# Designing a minibinder against mannosyl-3-phosphoglycerate phosphatase

The target is mannosyl-3-phosphoglycerate phosphatase from Gammaproteobacteria.

Target sequence: MRCMKDLIIFTDLDGSLLDDETYRASPADSLFETLNTQGIPVVFNSSKTFPEMLKIRRSMGNHQPFVVENGSAVYVPLDHEIAGTKGLEPAHSYLRCVLGVSHQRIKDFVNSAGEAFKYTALTQMSEAECASVTGLSGYDVLMAQTREFSEPLLWRDSEASLKKLSDMALSEGLRLVMGGRFVHLMGDTDKNLAQRWLVNRMRLVHEKDYKIMALGDSENDAQMLADADYPVLIRSERHGFPDIETKSPVYRTKRTGPSGWYEAVRTIVLRELI

Starting binder sequence: DNREYARRALRLARLLVRQSGSERSRRKLRRMEQIMRNGLDDDDRQEVQKLLIKIMLDDESFFDRR

In silico complex, binder last:
Amino acid sequence: MRCMKDLIIFTDLDGSLLDDETYRASPADSLFETLNTQGIPVVFNSSKTFPEMLKIRRSMGNHQPFVVENGSAVYVPLDHEIAGTKGLEPAHSYLRCVLGVSHQRIKDFVNSAGEAFKYTALTQMSEAECASVTGLSGYDVLMAQTREFSEPLLWRDSEASLKKLSDMALSEGLRLVMGGRFVHLMGDTDKNLAQRWLVNRMRLVHEKDYKIMALGDSENDAQMLADADYPVLIRSERHGFPDIETKSPVYRTKRTGPSGWYEAVRTIVLRELI
Amino acid sequence: DNREYARRALRLARLLVRQSGSERSRRKLRRMEQIMRNGLDDDDRQEVQKLLIKIMLDDESFFDRR
């Protein structure tokens, strides 16, 4: 099997790297030391907020740039190799590139359009209500409600009304992204735009033609997987594999969640090192 | 509700400042308290969020808790 030296791994979290119920990364996390020793960065590319991502990154010892809120921004540690590149602004003791739009612009759109529709905005829920619909507790609820670039809506109206809202959003440079029982209102960006932005910077700084592995389990990962050199669909117990078009053959895991993540990375990336 | 969010954010900020004790964090907490006293509009929600994040970054031990 080939030795993959010029590779970057992009991964979704929930249902891919992390177990949906336990939030643990075992056994996938057993590969992190080897990947780090081989110079293969693992970049988290998630729907989660900046404070949610800080907690997860810290628990896993991840020091790579990371993507928040479905590609709305790329956060870069101050000491990272790409920190000196153009297009970054200071934020929260990191640097960042904003690809989406501000939460305020989203609120303005919802206020102008949303009175005709039935929904509950996640950031406006009480702690109890948010905990009930998300399964989160305590300060994790607060972190999920600390959003910068997106508004998850618990949709309470018809699918026809949802399509109308989607068309209105598109006409104003916004979009809806489906995620479970929530529809996420955000800027006209996605996980793939953020992935490509970051890869371009890595290629420039290191002067290498990086290949891309991308791992996800659901439709909101489709664009991240579409352009990857090594796209991976992680098996889910909650839904079937999404039907997506990719430029390279998709590896569909036999195992679910982090076990599937482990399976794919060990098989495709690390086979010669085992 | 922005005000309900801000009350919870302030509660967490107070907990973290009690643990860290840094003057930078205490100033940020005082700013959050001032915002809450003066009322809270949409711009104030965003400022509360920024202050909370800064305080959370000052106390890295919070992220080690379960």
């Amino acid at each position: 099997m080939r030795c993959m030296k010029d590779l970057i791994i992009f991964t979704d979290l929930d249902g891919s790297l992390l177990d949906d119920e336990t939030y643990r990364a075992s056994p996938a996390d057993s590969l992190f030391e080897t990947l780090n020793t081989q110079g293969i960065p693992v970049v988290f590319n998630s729907s989660k907020t900046f404070p949610e991502m800080l907690k997860i990154r810290r628990s896993m010892g991840n020091h790579q740039p990371f993507v928040v809120e479905n590609g709305s921004a790329v956060y870069v540690p101050l000491d990272h190799e790409i920190a000196g590149t153009k297009g970054l602004e200071p934020a929260h003791s990191y640097l960042r590139c904003v690809l989406g739009v501000s939460h305020q612009r989203i609120k303005d759109f919802v206020n102008s359009a949303g009175e005709a529709f039935k929904y509950t905005a996640l950031t406006q829920m009480s702690e109890a209500e948010c905990a009930s619909v998300t399964g989160l507790s305590g300060y994790d609820v607060l972190m999920a409600q600390t959003r910068e670039f997106s508004e998850p809506l618990l949709w309470r109206d018809s699918e026809a009304s949802l399509k109308k809202l989607s068309d209105m959003a598109l006409s104003e440079g916004l979009r809806l992204v489906m995620g479970g029982r929530f529809v996420h209102l955000m800027g006209d960006t996605d996980k793939n735009l953020a992935q490509r932005w970051l890869v371009n910077r890595m290629r420039l700084v290191h002067e290498k033609d990086y290949k891309i592995m991308a791992l996800g389990d659901s439709e909101n990962d489709a664009q991240m997987l579409a352009d990857a050199d090594y796209p991976v669909l992680i098996r889910s117990e909650r839904h079937g594999f999404p039907d997506i078009e990719t430029k390279s053959p998709v590896y569909r895991t036999k195992r679910t969640g982090p076990s599937g993540w482990y399976e794919a990375v060990r098989t495709i990336v690390l086979r010669e090192l085992i | 509700d922005n005000r309900e969010y801000a009350r919870r954010a302030l509660r967490l900020a107070r907990l973290l400042v009690r643990q860290s004790g840094s003057e930078r964090s205490r100033r940020k907490l005082r700013r959050m308290e001032q915002i809450m006293r003066n009322g809270l509009d949409d711009d104030d929600r965003q400022e509360v969020q920024k202050l909370l994040i800064k305080i959370m970054l000052d106390d890295e031990s919070f992220f080690d808790r379960r």

All structures and binding outcomes here are computed, and only experiments could confirm them.

## Helices 1 and 3 of the binder

Valine in place of the binder's Ile53 would impair recognition of the target. True?

Prediction: True, recognition would be greatly impaired, so the starting design stays. Ile53, in helix 3, rests against the target's Phe50, His92 and Thr146. Valine, one carbon shorter, trades Thr146 for the target's Leu54, and the binder sits differently. Isoleucine's extra reach may help hold the original arrangement.

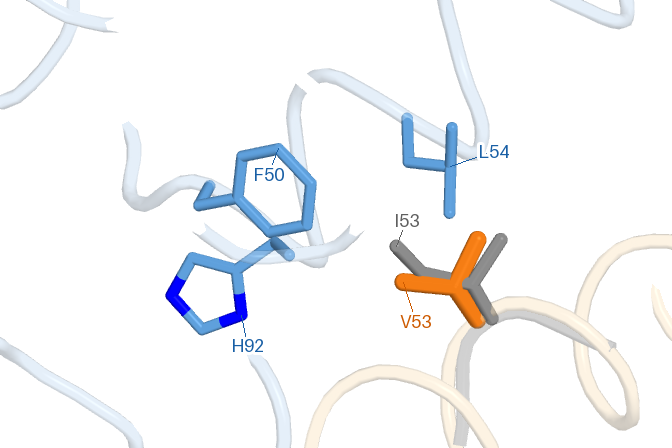
Valine (orange) in place of Ile53 (gray), with the target's Phe50, Leu54 and His92 in blue. The close-ups each come from a single predicted structure, whose polar contacts are dashed; the text counts only contacts that most of the models share.

Would lysine in place of the binder's Arg8 disrupt binding?

Prediction: Yes, modelled binding weakens, and Arg8 is retained in helix 1. Lysine still touches the target's Glu127 and hydrogen-bonds to its Gln145, but misses its Leu142, which binder Ala9 now meets. Both side chains are positive, so arginine's length and flat tip probably make the difference.

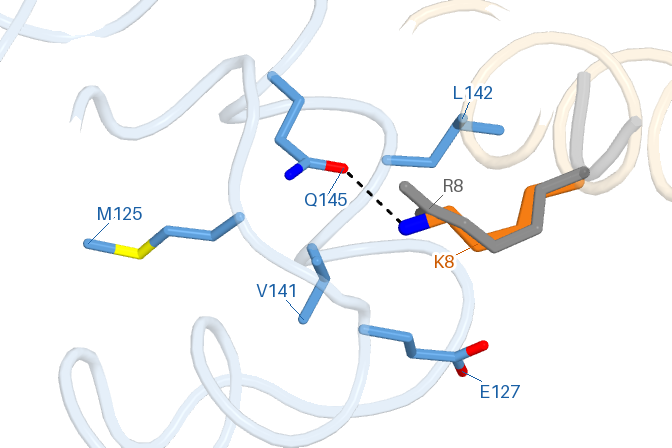
Lysine in place of Arg8, near the target's Glu127, Leu142 and Gln145.

Would one anticipate weaker binding with lysine in place of the binder's Leu12, glutamine in place of Lys50 and alanine in place of Met56?

Prediction: Yes, much weaker binding is anticipated, and none is kept. Originally, Leu12 lies against the target's Tyr139 and Leu142, Met56 meets its Met143, and Lys50 grazes its His92. The variant cannot be placed reliably on the target. Lost hydrophobic packing is a plausible cause, though no single mutation can be blamed.

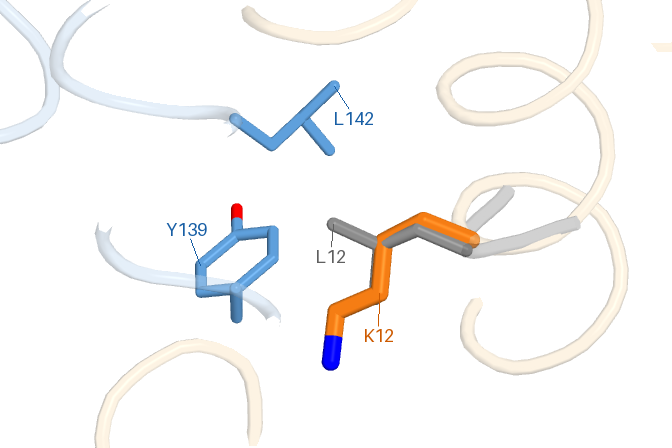
Lysine in place of Leu12, with the target's Tyr139 and Leu142.

With methionine in place of the binder's Leu12, is binding increased, decreased or unchanged?

Prediction: Increased, making this the best design so far. Methionine keeps leucine's contacts with the target's Tyr139 and Leu142. Binder Leu15 now reaches Tyr139 as binder Phe62 leaves it, and binder Met56 gains the target's Pro51. A flexible hydrophobic chain may let the neighboring surfaces settle together.

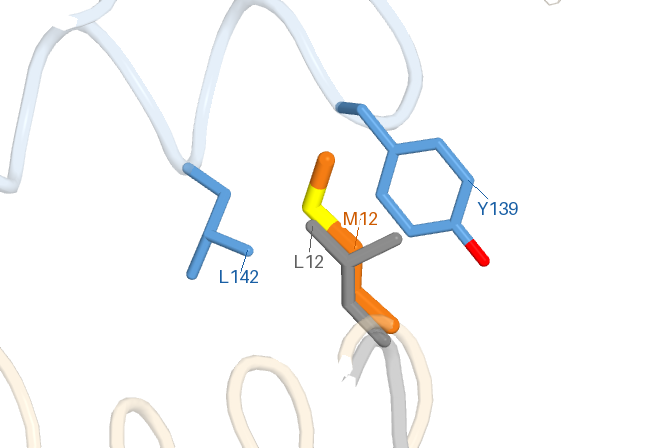
Methionine in place of Leu12, beside the target's Tyr139 and Leu142.

## Contacts across binder helices 1, 3 and 4

Does binding improve or worsen with arginine in place of the binder's Tyr5, tryptophan in place of Leu52 and tyrosine in place of Phe62?

Prediction: It worsens sharply, with no dependable bound structure, and the variant is dropped. Beforehand, Tyr5 touches the target's Leu142 and Gln145 and hydrogen-bonds to its Thr146. Leu52 also meets Leu142, while Phe62 meets the target's Lys55 and Met143. Added charge and bulk around Leu142 may fit poorly, but the effects cannot be separated.

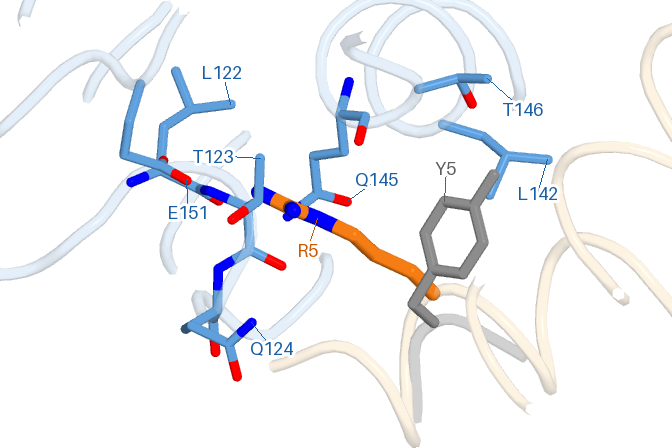
Arginine in place of Tyr5, overlaid near the target's Leu142, Gln145 and Thr146.

Valine in place of the binder's Leu57 would impair recognition. True?

Prediction: Not true; recognition stays about steady, and leucine remains. This helix 3 position exchanges the target's Leu54 and His92 for its Phe50, so new hydrophobic packing may offset what is lost.

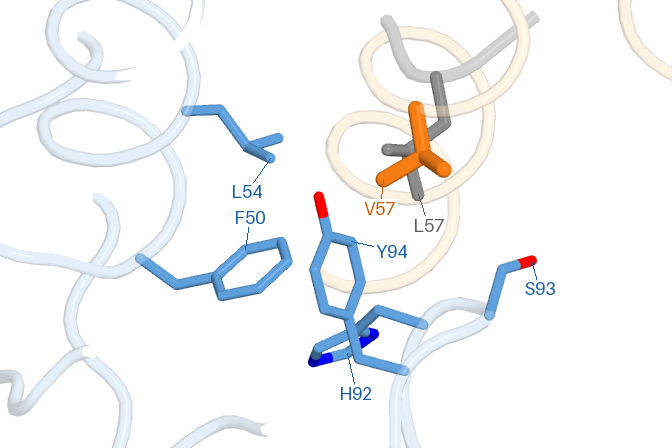
Valine in place of Leu57, with the target's Phe50, Leu54 and His92.

Would aspartate in place of the binder's Gln49 disrupt binding?

Prediction: Yes, severe disruption is expected, so Gln49 stays. From helix 3, glutamine lies against the target's Thr146 and hydrogen-bonds to the backbone of its Arg147. Aspartate instead bonds to the target's His92, with the binder repositioned. Being shorter and normally unable to donate a hydrogen bond, it probably cannot reproduce the backbone link.

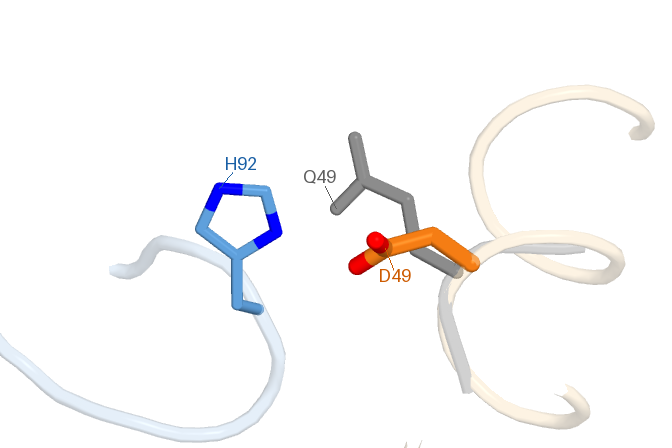
Aspartate in place of Gln49, beside the target's His92.

Would one anticipate weaker binding with isoleucine in place of the binder's Arg45, glutamine in place of Phe62 and leucine in place of Phe63?

Prediction: Yes, far weaker binding is anticipated, and all are discarded. Arg45, in helix 3, hydrogen-bonds to the target backbone at Thr123 and Gln145. The helix 4 phenylalanines together cover the target's Leu54, Lys55, Arg58 and Met143. No replacement holds a consistent contact, so both polar and aromatic losses may contribute.

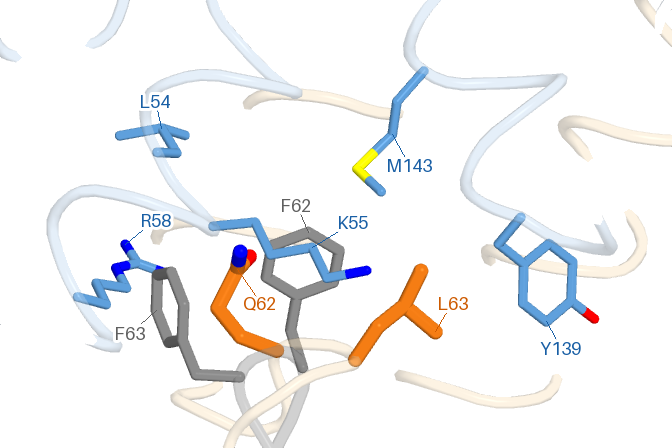
Glutamine in place of Phe62 and leucine in place of Phe63, with the target's Leu54, Lys55, Arg58 and Met143.

Is binding increased, decreased or unchanged with glutamate in place of the binder's Asp1, isoleucine in place of Arg45 and arginine in place of Phe62?

Prediction: Greatly decreased, so the best design so far stands. Glu1 touches the target's Gln124 but lacks Asp1's backbone hydrogen bonds to it. Binder positions 45 and 62 again disengage, and binder Asp42 loses its salt bridge to the target's Lys107. Any of these losses could matter.

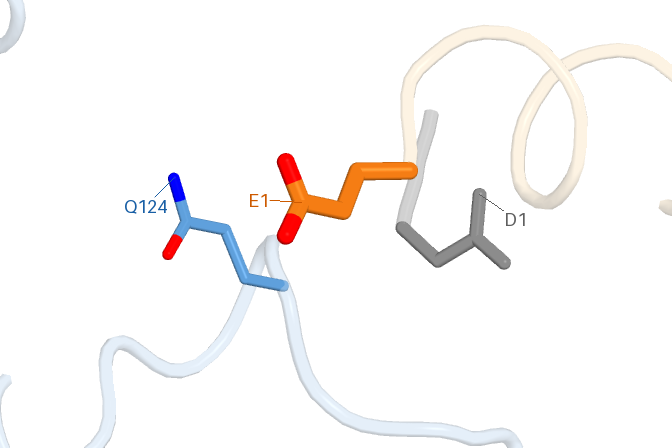
Glutamate in place of Asp1, next to the target's Gln124.

## Helix 1 and the binder's termini

Does binding improve or worsen with asparagine in place of the binder's Tyr5, lysine in place of Arg11 and asparagine in place of Met12?

Prediction: It worsens greatly, no trustworthy complex emerges, and the mutations are set aside. Arg11 only brushes the target's Tyr139, whereas Tyr5 and Met12 both cover its Leu142. Small, polar asparagines probably suit that surface poorly, though their effects are not isolated.

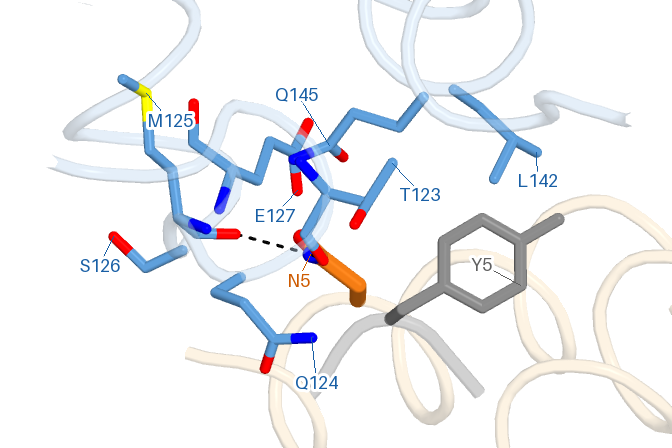
Asparagine in place of Tyr5, near the target's Glu127, Leu142 and Gln145.

Tyrosine in place of the binder's Glu4 would impair recognition. True?

Prediction: True, recognition would be impaired, and Glu4 stays. Both residues touch the target's Ser126, but only glutamate hydrogen-bonds to the backbone of its Glu127. Binder Arg8 and Met56 also lose packing against the target's Leu142 and Met143, respectively. A new hydrogen bond between binder Asp42 and target Gln104 apparently fails to compensate.

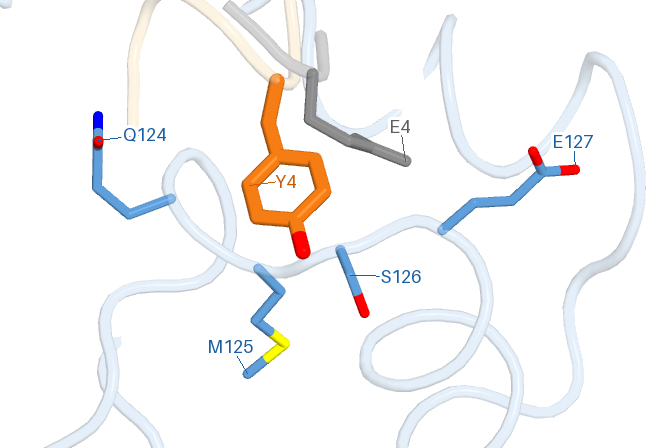
Tyrosine in place of Glu4, with the target's Ser126 and Glu127.

Would isoleucine in place of the binder's Arg66 disrupt binding?

Prediction: No, it enhances computed binding and joins Met12 in the best design so far. The C-terminal arginine has no lasting partner, whereas isoleucine settles against the target's Tyr139. Binder Phe62 also returns to that ring, and binder Glu60 gains a backbone hydrogen bond to the target's Arg58. A hydrophobic end may help seat helix 4.

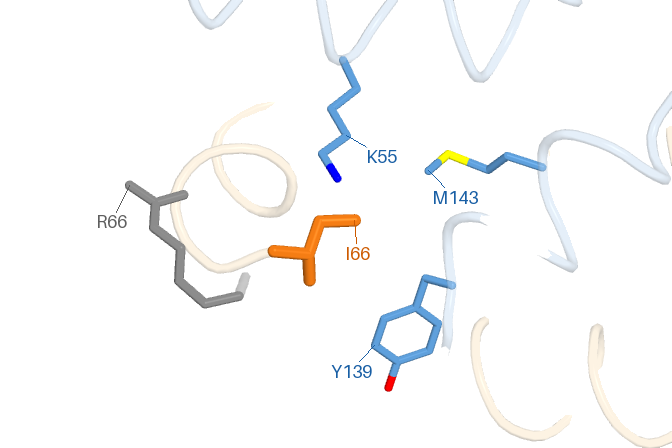
Isoleucine in place of Arg66, with the target's Lys55, Tyr139 and Met143.

Would one anticipate weaker binding with serine in place of the binder's Tyr5?

Prediction: Yes, much weaker binding is anticipated, so tyrosine remains. Serine hydrogen-bonds to the target's Glu127, giving up its Leu142, Gln145 and Thr146. The binder's Asn2, Glu4 and Arg8 lose hydrogen bonds too, although Arg8 gains a salt bridge to Glu127. This lone mutation suggests that tyrosine's ring and far-reaching hydroxyl position helix 1.

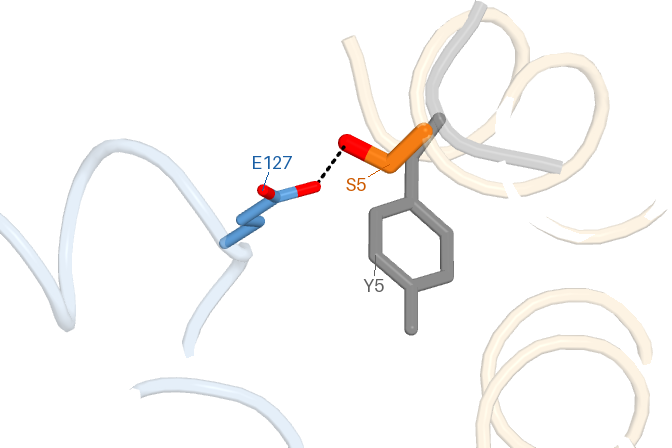
Serine in place of Tyr5, beside the target's Glu127.

Is binding increased, decreased or unchanged with glycine in place of the binder's Asp1, glutamate in place of Leu15 and lysine in place of Arg65?

Prediction: Increased, and all three are carried forward. Gly1 keeps the backbone-to-backbone hydrogen bond with the target's Gln124, which needs no side chain. Glu15 only skims the target's Tyr139, where leucine rested, and position 65 remains without a steady partner. Binder Glu4 regains the target's Ser126, but the contacts do not clearly explain the gain.

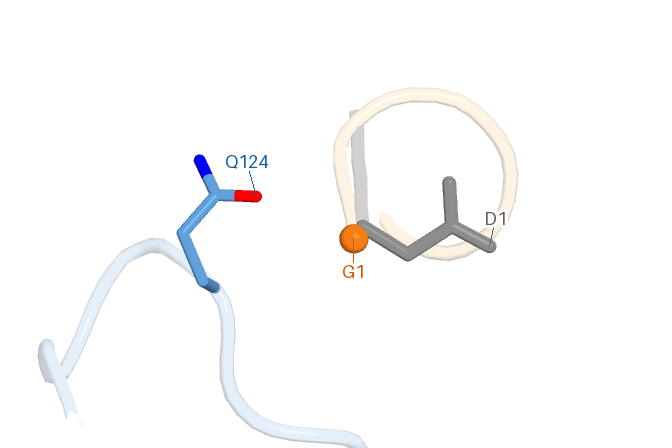
Glycine in place of Asp1, next to the target's Gln124.

## The target's Phe50 and His92 patch

In this updated binder, does valine in place of Leu57 improve or worsen binding?

Prediction: Neither; it looks neutral, and leucine stays. Valine preserves contact with the target's Phe50 and His92 while swapping its Leu54 for Ser93. Unlike binder position 53, this site seems to tolerate a smaller hydrophobic residue.

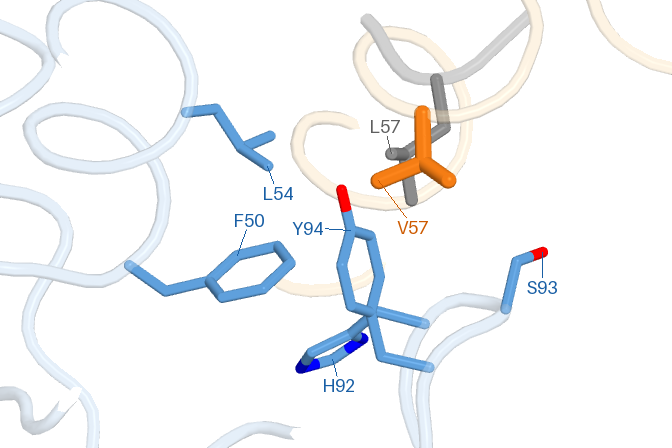
Valine in place of Leu57, among the target's Phe50, Leu54, His92 and Ser93.

## The whole interface

The best design overall carries Gly1, Met12, Glu15, Lys65 and Ile66, and is predicted to bind far better than the starting design.

Final sequence: GNREYARRALRMARELVRQSGSERSRRKLRRMEQIMRNGLDDDDRQEVQKLLIKIMLDDESFFDKI

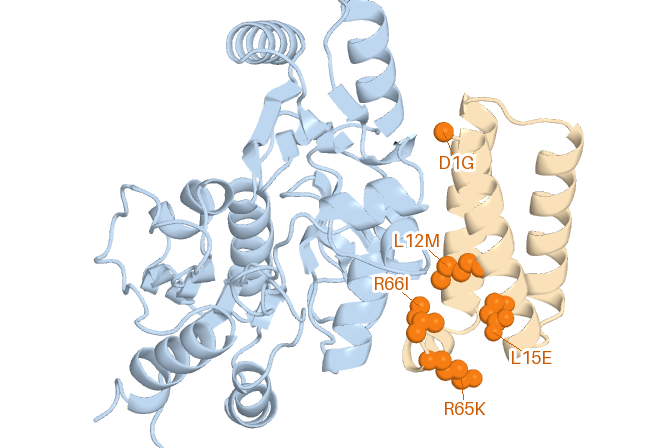
The final complex, with the target pale blue, the binder pale orange and the changed side chains as orange spheres.

The predictions favor hydrophobic cover for the target's Tyr139 and Leu142, with methionine at binder position 12 and isoleucine at 66. Beside the target's Phe50 and His92, they prefer isoleucine at 53 but accept leucine or valine at 57. They also favor the binder's Glu4, Tyr5, Arg8 and Gln49, which combine packing with hydrogen bonds to the target's Glu127 and its Gln145–Arg147 stretch.

The binder's Arg45, with its bonds to the target backbone, and its hydrophobic Met56, Phe62 and Phe63 seem worth preserving, though that evidence comes only from combined mutations. The predictions argue against shortening binder side chains 5, 8, 49 or 53, against tyrosine at 4 and, less certainly, against polar or charged residues at 12 and 62.